Client: An aspartate on a loop of my target, an ArsR family transcriptional regulator from Bacillota, sits against my nanobody's CDR2.

The target sequence: MDPEERELVRVYRALGDQTRLAMVRLLARREEMGCGELAEALDLTRPTLSYHTRILEESRLIDVRKEGAYRFYRLRRADVGRWAPAVLGTLKGDIES

The starting nanobody: QVQLVESGGGSVQAGGSLRLSCAASGNIFIIYALGWFRQGPGKEREGVASIKVLTGRTYYTDSVKGRFTISQDNAKNTIYLQMNSLKPEDTAMYFCAGTDDIHPRFLDPSSFDYWGRGTQVTVSS

Computed backbone of the complex, before any changes:
């Protein structure tokens, strides 16, 4: 399997979950979201949020910035646009960012 | 642009039921919450019920709890308001509204930017 096909499989596995797809769609419309913001928007507990964001980070679909006890999430737009453009194709963020 | 079209309004006797529909079209993927608002004669527009599109979590004003139910059909991009045990004070123009703000006050009209034209509900004694 060539490296690009390996990346595609990793991305599909990460986005093959309703919660993680929703996270990516929210982050596509924002430059950055804090842990509390993202958890509230999706009605998630902190452990559940951490579980899903770790999967997205390990799949290189988001970046995590730590500031003391606070975490902030940002979509890696180039990577999402390369491997899963359908997630971004109808989002207003493609036009505005 | 987002277009919201309400239907299902009409006249009914007190104690009756109606179901309102709101079909969303256009750039609907930007919508974080959809809701129902109403305005009686000479009154300010007020929130009735709303729903977070991504999670299905619902919010209701106190006067309709237990009588009204908001729901969504994701396959049809449509929300509904099932109104049971209707009272004359429920008489109003009912509006469908949406917001792309992820921090809205869910029953406050000022948090919503996309509006339908409304559908009239009249409840007679």
């Amino acid at each position: 399997m060539d490296p690009e096909e390996r990346e595609l499989v990793r991305v599909y596995r990460a986005l093959g979950d309703q919660t993680r797809l929703a996270m990516v769609r929210l982050l596509a419309r924002r430059e950055e979201m804090g842990c509390g913001e993202l958890a509230e928007a999706l009605d998630l507990t902190r452990p559940t949020l951490s579980y899903h964001t770790r999967i997205l980070e390990e799949s290189r679909l988001i970046d995590v910035r730590k500031e003391g006890a606070y975490r902030f999430y940002r979509l890696r737009r180039a990577d999402v646009g390369r491997w899963a453009p359908a997630v971004l194709g109808t989002l207003k963020g493609d036009i505005e960012s | 642009q987002v277009q919201l079209v309400e239907s299902g309004g009409g006249s009914v006797q007190a104690g009756g039921s109606l179901r309102l529909s709101c079909a969303a079209s256009g750039n609907i993927f930007i919508i974080y919450a959809l809701g129902w608002f109403r305005q009686g004669p000479g009154k300010e527009r007020e929130g009735v019920a709303s729903i977070k599109v991504l999670t299905g979590r619902t919010y209701y004003t106190d006067s309709v709890k237990g009588r009204f139910t908001i729901s969504q059909d994701n396959a049809k991009n449509t929300i509904y308001l099932q109104m049971n045990s209707l009272k004359p004070e429920d008489t109003a123009m009912y509006f469908c509204a949406g917001t792309d703000d992820i921090h809205p006050r869910f029953l406050d009209p000022s948090s919503f930017d996309y509006w339908g034209r409304g559908t009239q509900v009249t409840v007679s004694s």

How do they meet?

Consultant: The structures and outcomes here are all computed, and no experiment supports them. Numbering runs sequentially along each chain, without an antibody scheme. That aspartate, target D43, forms salt bridges with binder K52 and R57 and a hydrogen bond with binder T55. Nearby, binder L54 lies against target L26 and L42. In CDR1, F29, I30 and Y32 meet target T90, R29 and A41, respectively. In CDR3, D100 pairs with target R29, I102 touches target R30 and M33, and H103 hydrogen-bonds to target E37.

Client: Taking that design as the reference, what do N27R and K52R do?

Consultant: The design ranks far lower, with no reliable pose. Binder N27 only grazes target T90, but K52 both pairs with target D43 and hydrogen-bonds to the E40 backbone. Arginine keeps the charge, so its broader tip may fit poorly, though either mutation could be responsible.

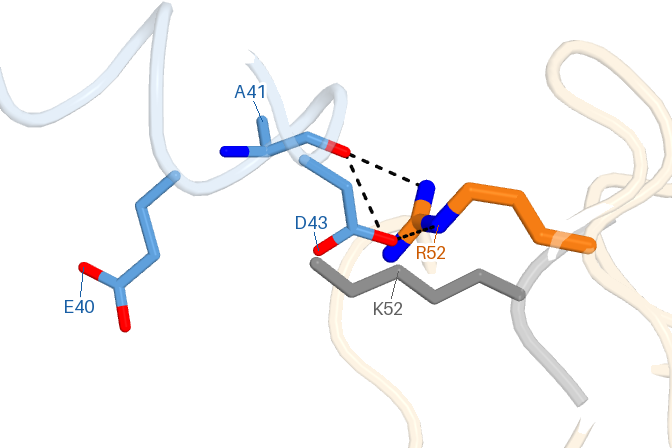
K52R near target E40, A41 and D43, with the old side chain gray, the new one orange and target residues blue. Throughout, dashed lines are the polar contacts of just the one model drawn; a bond that most other predictions lack is treated as absent in the text.

Client: What about T55K and R57L in CDR2?

Consultant: Binding becomes much less likely, by the model, which cannot place the nanobody confidently. In the reference, T55 rests on target L42, and both residues make polar contacts with target D43. Removing the hydroxyl and the arginine plausibly costs more than the new lysine can restore.

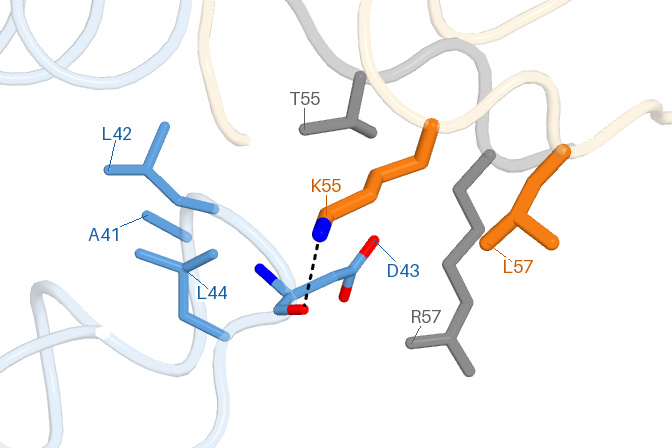
T55K and R57L beside target L42 and D43.

Client: And I30F with Y32R in CDR1?

Consultant: They are predicted to be very harmful. Packing against target R29 and A41 gives way to an uncertain pose. Phenylalanine may be too bulky, or the new positive charge may be unwelcome near target R29 and R30.

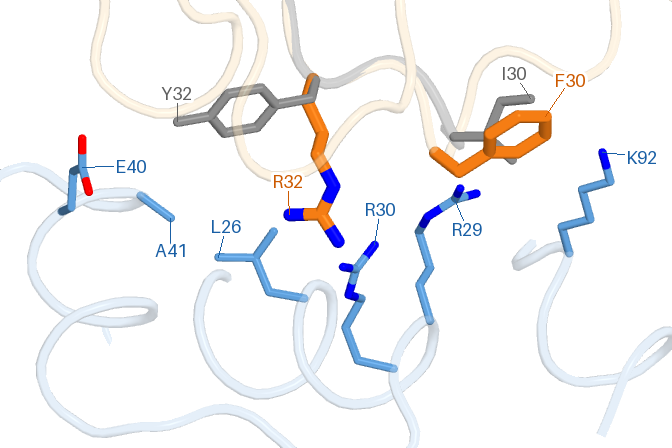
I30F and Y32R laid onto the earlier pose, near target R29, R30 and A41.

Client: How do F29W and I31F fare?

Consultant: The modelled interaction gets stronger, and this becomes the reference. Binder F29 touches target T90, whereas W29 lies against target R25, R29 and L88. The larger ring probably suits the leucine and the long arginine side chains. Binder position 31 has no stable contact before or after, but an indirect contribution remains possible.

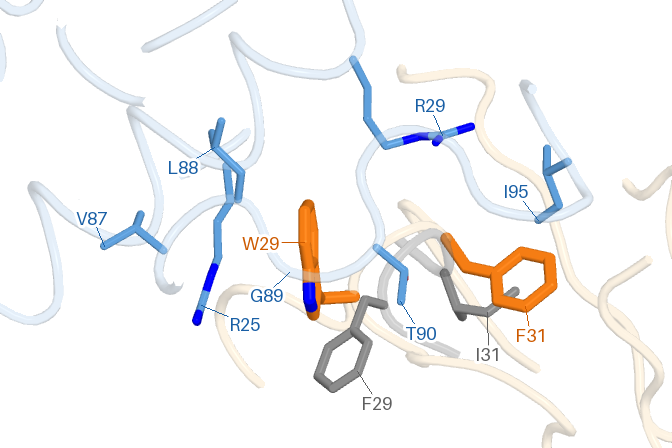
F29W and I31F with target R25, R29, L88 and T90.

Client: What happens with I30K and Y114S?

Consultant: The ranking hardly moves, so the reference stays. Binder K30 keeps the backbone hydrogen bond and packing with target R29, while trading target I95 for D94. In CDR3, S114 gives up tyrosine's contact with target I95. Elsewhere, binder N27 gains contacts with target T90 and binder W29 loses target L88, perhaps balancing out.

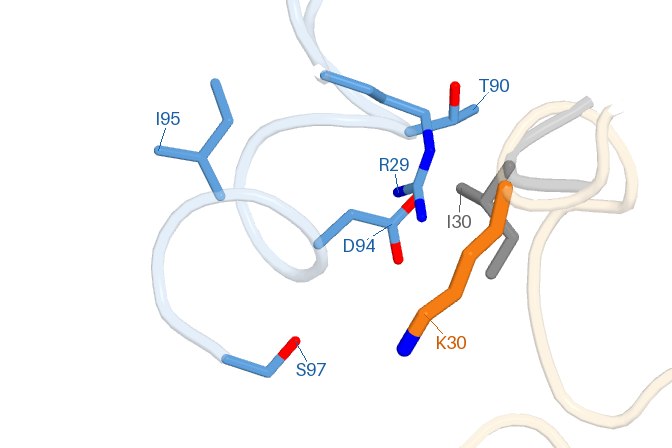
I30K near target R29, D94 and I95.

Client: How about Y32M with T55Y?

Consultant: That trial ranks far lower and yields no trustworthy pose. Methionine replaces the ring resting on target A41. Tyrosine at binder position 55 retains a hydroxyl, but probably holds it too far out to reproduce threonine's bond to target D43.

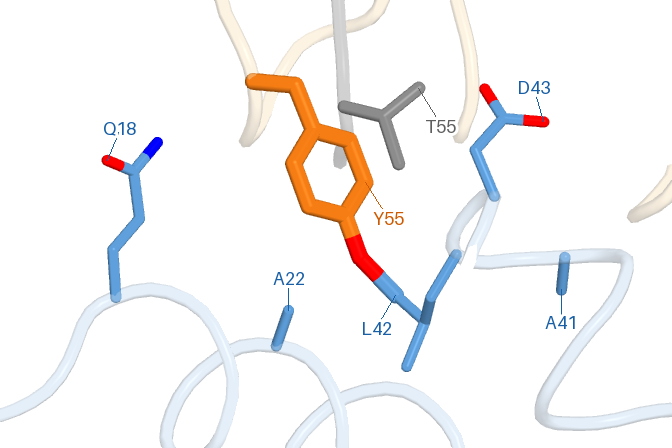
T55Y beside target A41, L42 and D43.

Client: Suppose W29F restores the phenylalanine, alongside I30R?

Consultant: The modelled interaction gets weaker. Binder F29 touches target R25 and makes a backbone hydrogen bond to target R29, but lacks tryptophan's packing against R29 and L88. Binder R30 keeps its backbone bond while its packing shifts from target R29 and I95 to D94. Reduced coverage of target R29 by both residues may explain the loss.

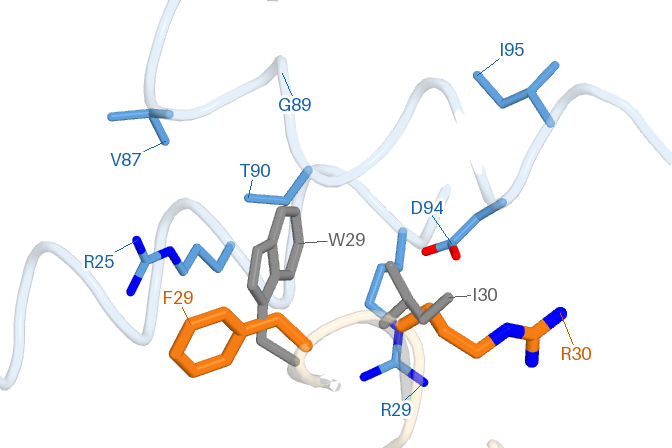
W29F and I30R with target R25, R29 and D94.

Client: What do I30V and Y114V give?

Consultant: They are predicted to be harmless, without improving on the reference, and are not kept. Both positions lose target I95, while binder V30 preserves the backbone bond and packing with target R29. Contact with I95 therefore looks dispensable.

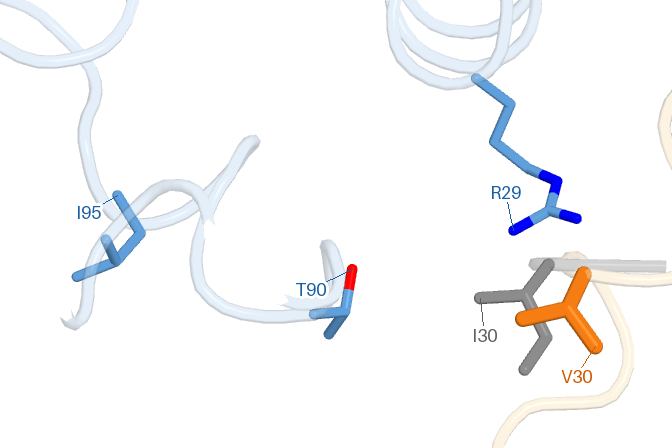
I30V near target R29, T90 and I95.

Client: And T55P with R57I?

Consultant: By the model, this variant is far less likely to bind, and its placement is uncertain. Neither new side chain can supply the old hydrogen bond or salt bridge to target D43, and proline may also distort CDR2.

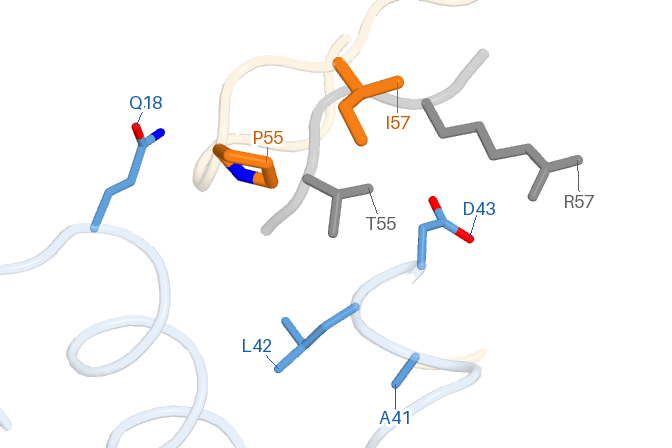
T55P and R57I beside target L42 and D43.

Client: In CDR3, what comes of I102Y and H103R?

Consultant: The design ranks lower. Binder Y102 keeps isoleucine's contacts with target R30 and E37, adds M33 and A41, and hydrogen-bonds to E37. However, binder R103 loses histidine's bond and merely brushes target E37 and E40, while binder W29 loses target L88. Those losses may outweigh the extra packing.

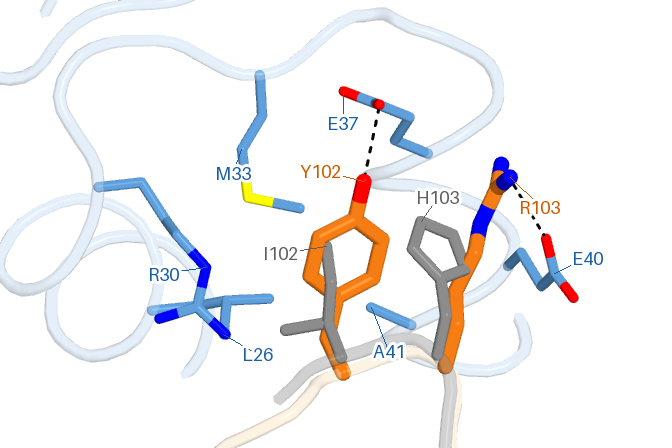
I102Y and H103R with target R30, M33, E37 and E40.

Client: What about F31L and Y114S?

Consultant: The modelled interaction is about as strong as before, and the reference stands. Binder position 31 still makes no lasting contact, and S114 lets go of target I95. Binder H103 gains packing against target E37, while W29 slips off target L88.

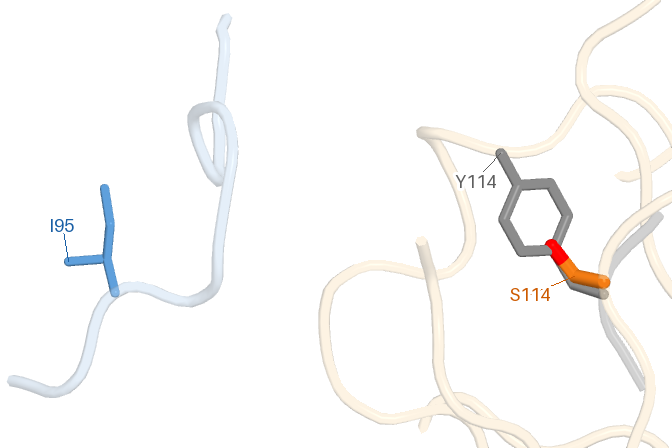
Y114S beside target I95.

Client: How does D100N with I102V turn out?

Consultant: The pair is predicted to be very harmful, leaving no dependable pose. Binder D100 has a salt bridge to target R29 and a backbone bond to target R30. Asparagine is similar in shape but lacks the charge, a plausible cause, although valine also shortens the side chain lying against target R30 and E37.

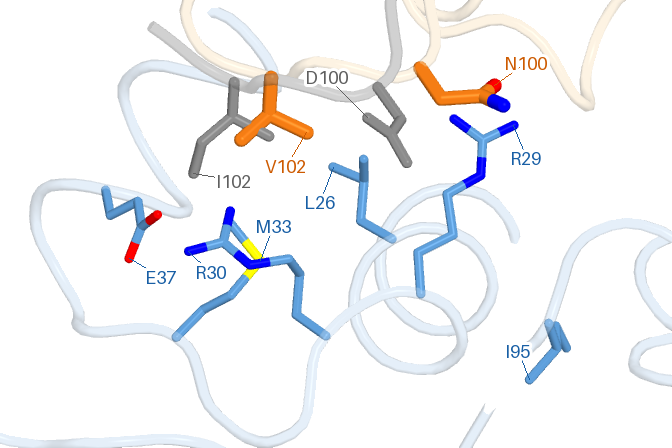
D100N and I102V near target R29, R30 and E37.

Client: And I28L with Y114S?

Consultant: This ranks higher, and both mutations enter the reference. Position 28 in CDR1 has no stable contact either way, and binder S114 loses target I95, but binder D100 gains a salt bridge to target R30. A subtle loop adjustment could be behind that, though neither mutation is tested alone.

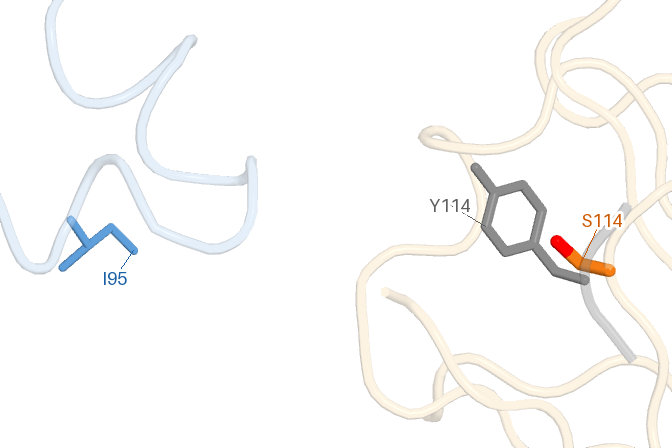
Y114S with target I95.

Client: What follows from I30L and K52P?

Consultant: The ranking drops sharply, and no convincing pose emerges. Leucine reshapes the side chain against target R29. Proline removes lysine's salt bridge to target D43 and its bond to the E40 backbone, which seems the likelier source of trouble.

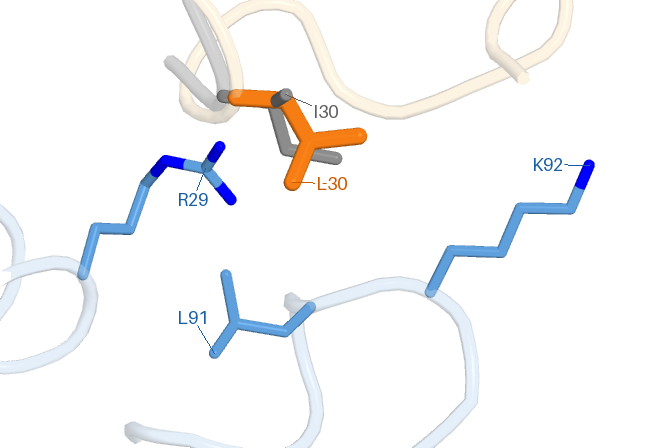
I30L laid onto the earlier pose, near target R29, L91 and K92.

Client: How about L54V and I102R?

Consultant: The model makes binding much less likely and settles on no clear arrangement. Binder L54 fills a hydrophobic patch of target A22, L26 and L42, which valine may be too short to span. Arginine at binder position 102 could pair with target E37, but might also repel target R30.

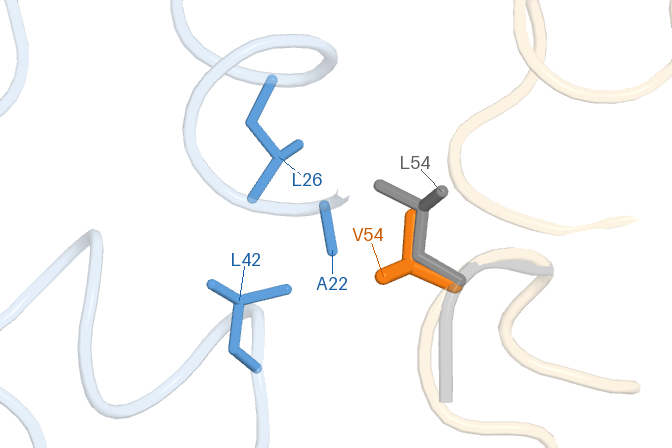
L54V laid onto the earlier pose, against target A22, L26 and L42.

Client: What do T55F and I102F do?

Consultant: Together they are predicted to do great harm, with the pose left unresolved. Binder F55 cannot make threonine's hydrogen bond to target D43, and F102 puts a rigid ring where isoleucine meets target R30 and E37. Crowding is possible at either site.

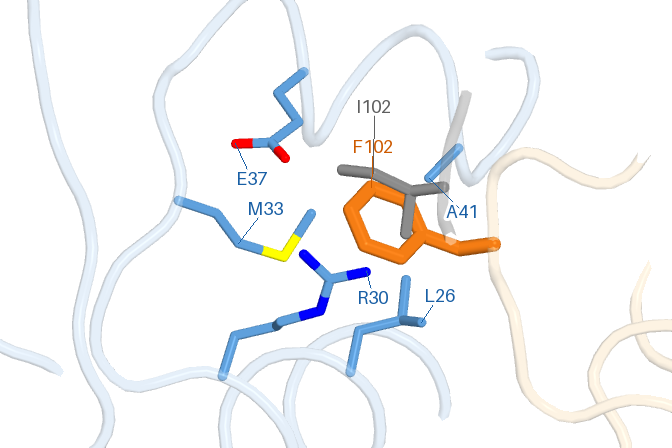
I102F near target R30, M33 and E37.

Client: And Y32F with Y59W?

Consultant: The modelled interaction strengthens, making this the new reference. Binder F32 rests on target A41 as tyrosine does. The starting hydrogen bond from Y32 to that residue's backbone is already absent, so the hydroxyl appears expendable. Position 59 in CDR2 has no persistent contact with either ring, and the contacts do not explain the gain.

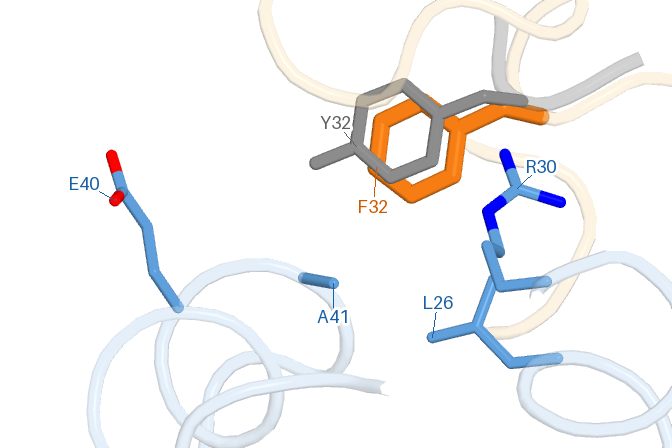
Y32F with target L26, R30, E40 and A41.

Client: What happens with L54I and F106I?

Consultant: The variant ranks far lower. Binder I54 keeps target A22 and L42 but loses L26, while position 106 in CDR3 has no regular contact in either form. Binder W29 also loses target R29 and L88, and K52 loses its packing against target D43. Branching nearer the backbone may shift how the whole nanobody sits.

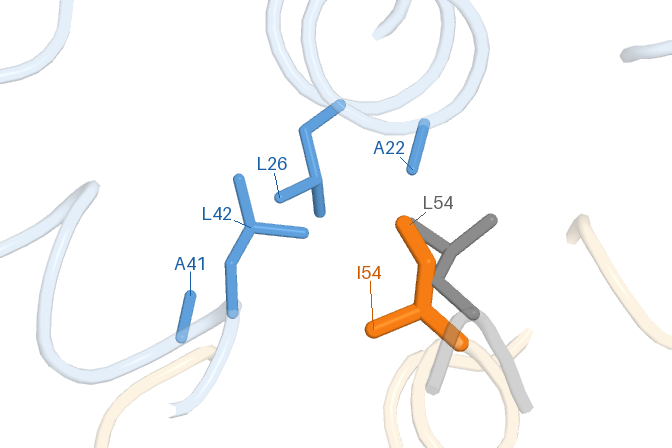
L54I against target A22, L26 and L42.

Client: And L54I paired with T55S?

Consultant: The modelled interaction gets much weaker. Here binder I54 retains target A22, L26 and L42, and S55 keeps the bond to target D43 while its packing moves from L42 to D43. Binder I102 gains target R30, but W29 again loses target R29 and L88. That shared loss casts suspicion on isoleucine's shape, though L54I is never tested alone.

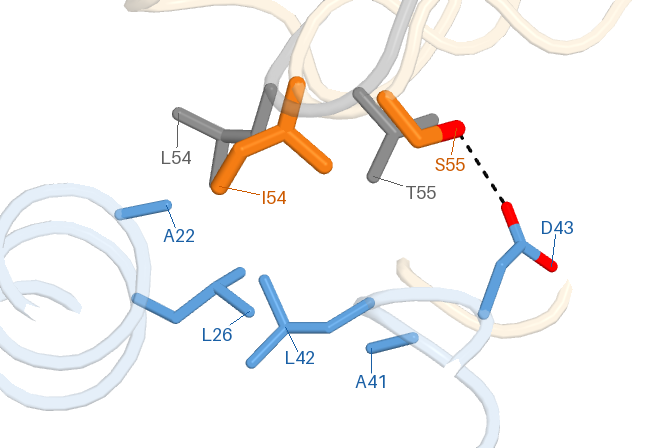
L54I and T55S with target A22, L26, L42 and D43.

Client: Which design comes out best overall?

Consultant: The one carrying I28L, F29W, I31F, Y32F, Y59W and Y114S. It ranks far higher than the start, with moderate confidence in its predicted interface.

Its sequence: QVQLVESGGGSVQAGGSLRLSCAASGNLWIFFALGWFRQGPGKEREGVASIKVLTGRTWYTDSVKGRFTISQDNAKNTIYLQMNSLKPEDTAMYFCAGTDDIHPRFLDPSSFDSWGRGTQVTVSS

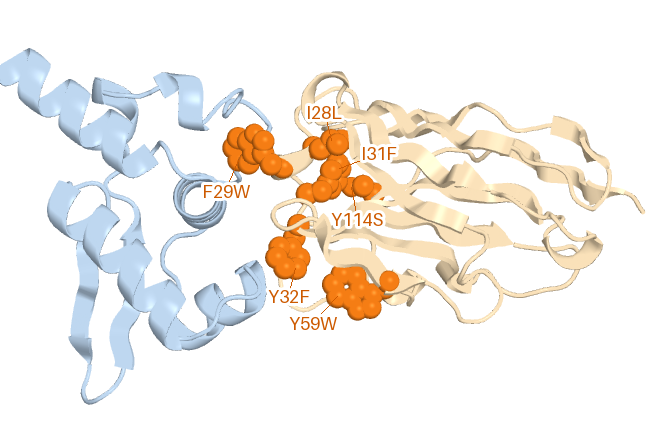
The final complex, with the target pale blue, the binder pale orange and side chains that differ from the start as orange spheres.

Client: So what does this target want from a binder?

Consultant: The predictions favor a CDR2 that surrounds target D43 with positive K52 and R57 and the small hydroxyl-bearing T55, while L54 covers target A22, L26 and L42. In CDR1, they favor a large aromatic W29 against target R25, R29 and L88, and a ring at 32 against target A41. Binder position 30 bonds to target R29 through the backbone and tolerates valine or lysine in place of isoleucine. In CDR3, they favor acidic D100 facing target R29, and I102 beside target E37, while contact with target I95 seems optional.

They disfavor variants that replace the partners of target D43, put valine or isoleucine at binder position 54, neutralize D100 or enlarge I102. Since every trial pairs mutations, these preferences for single positions remain inferences.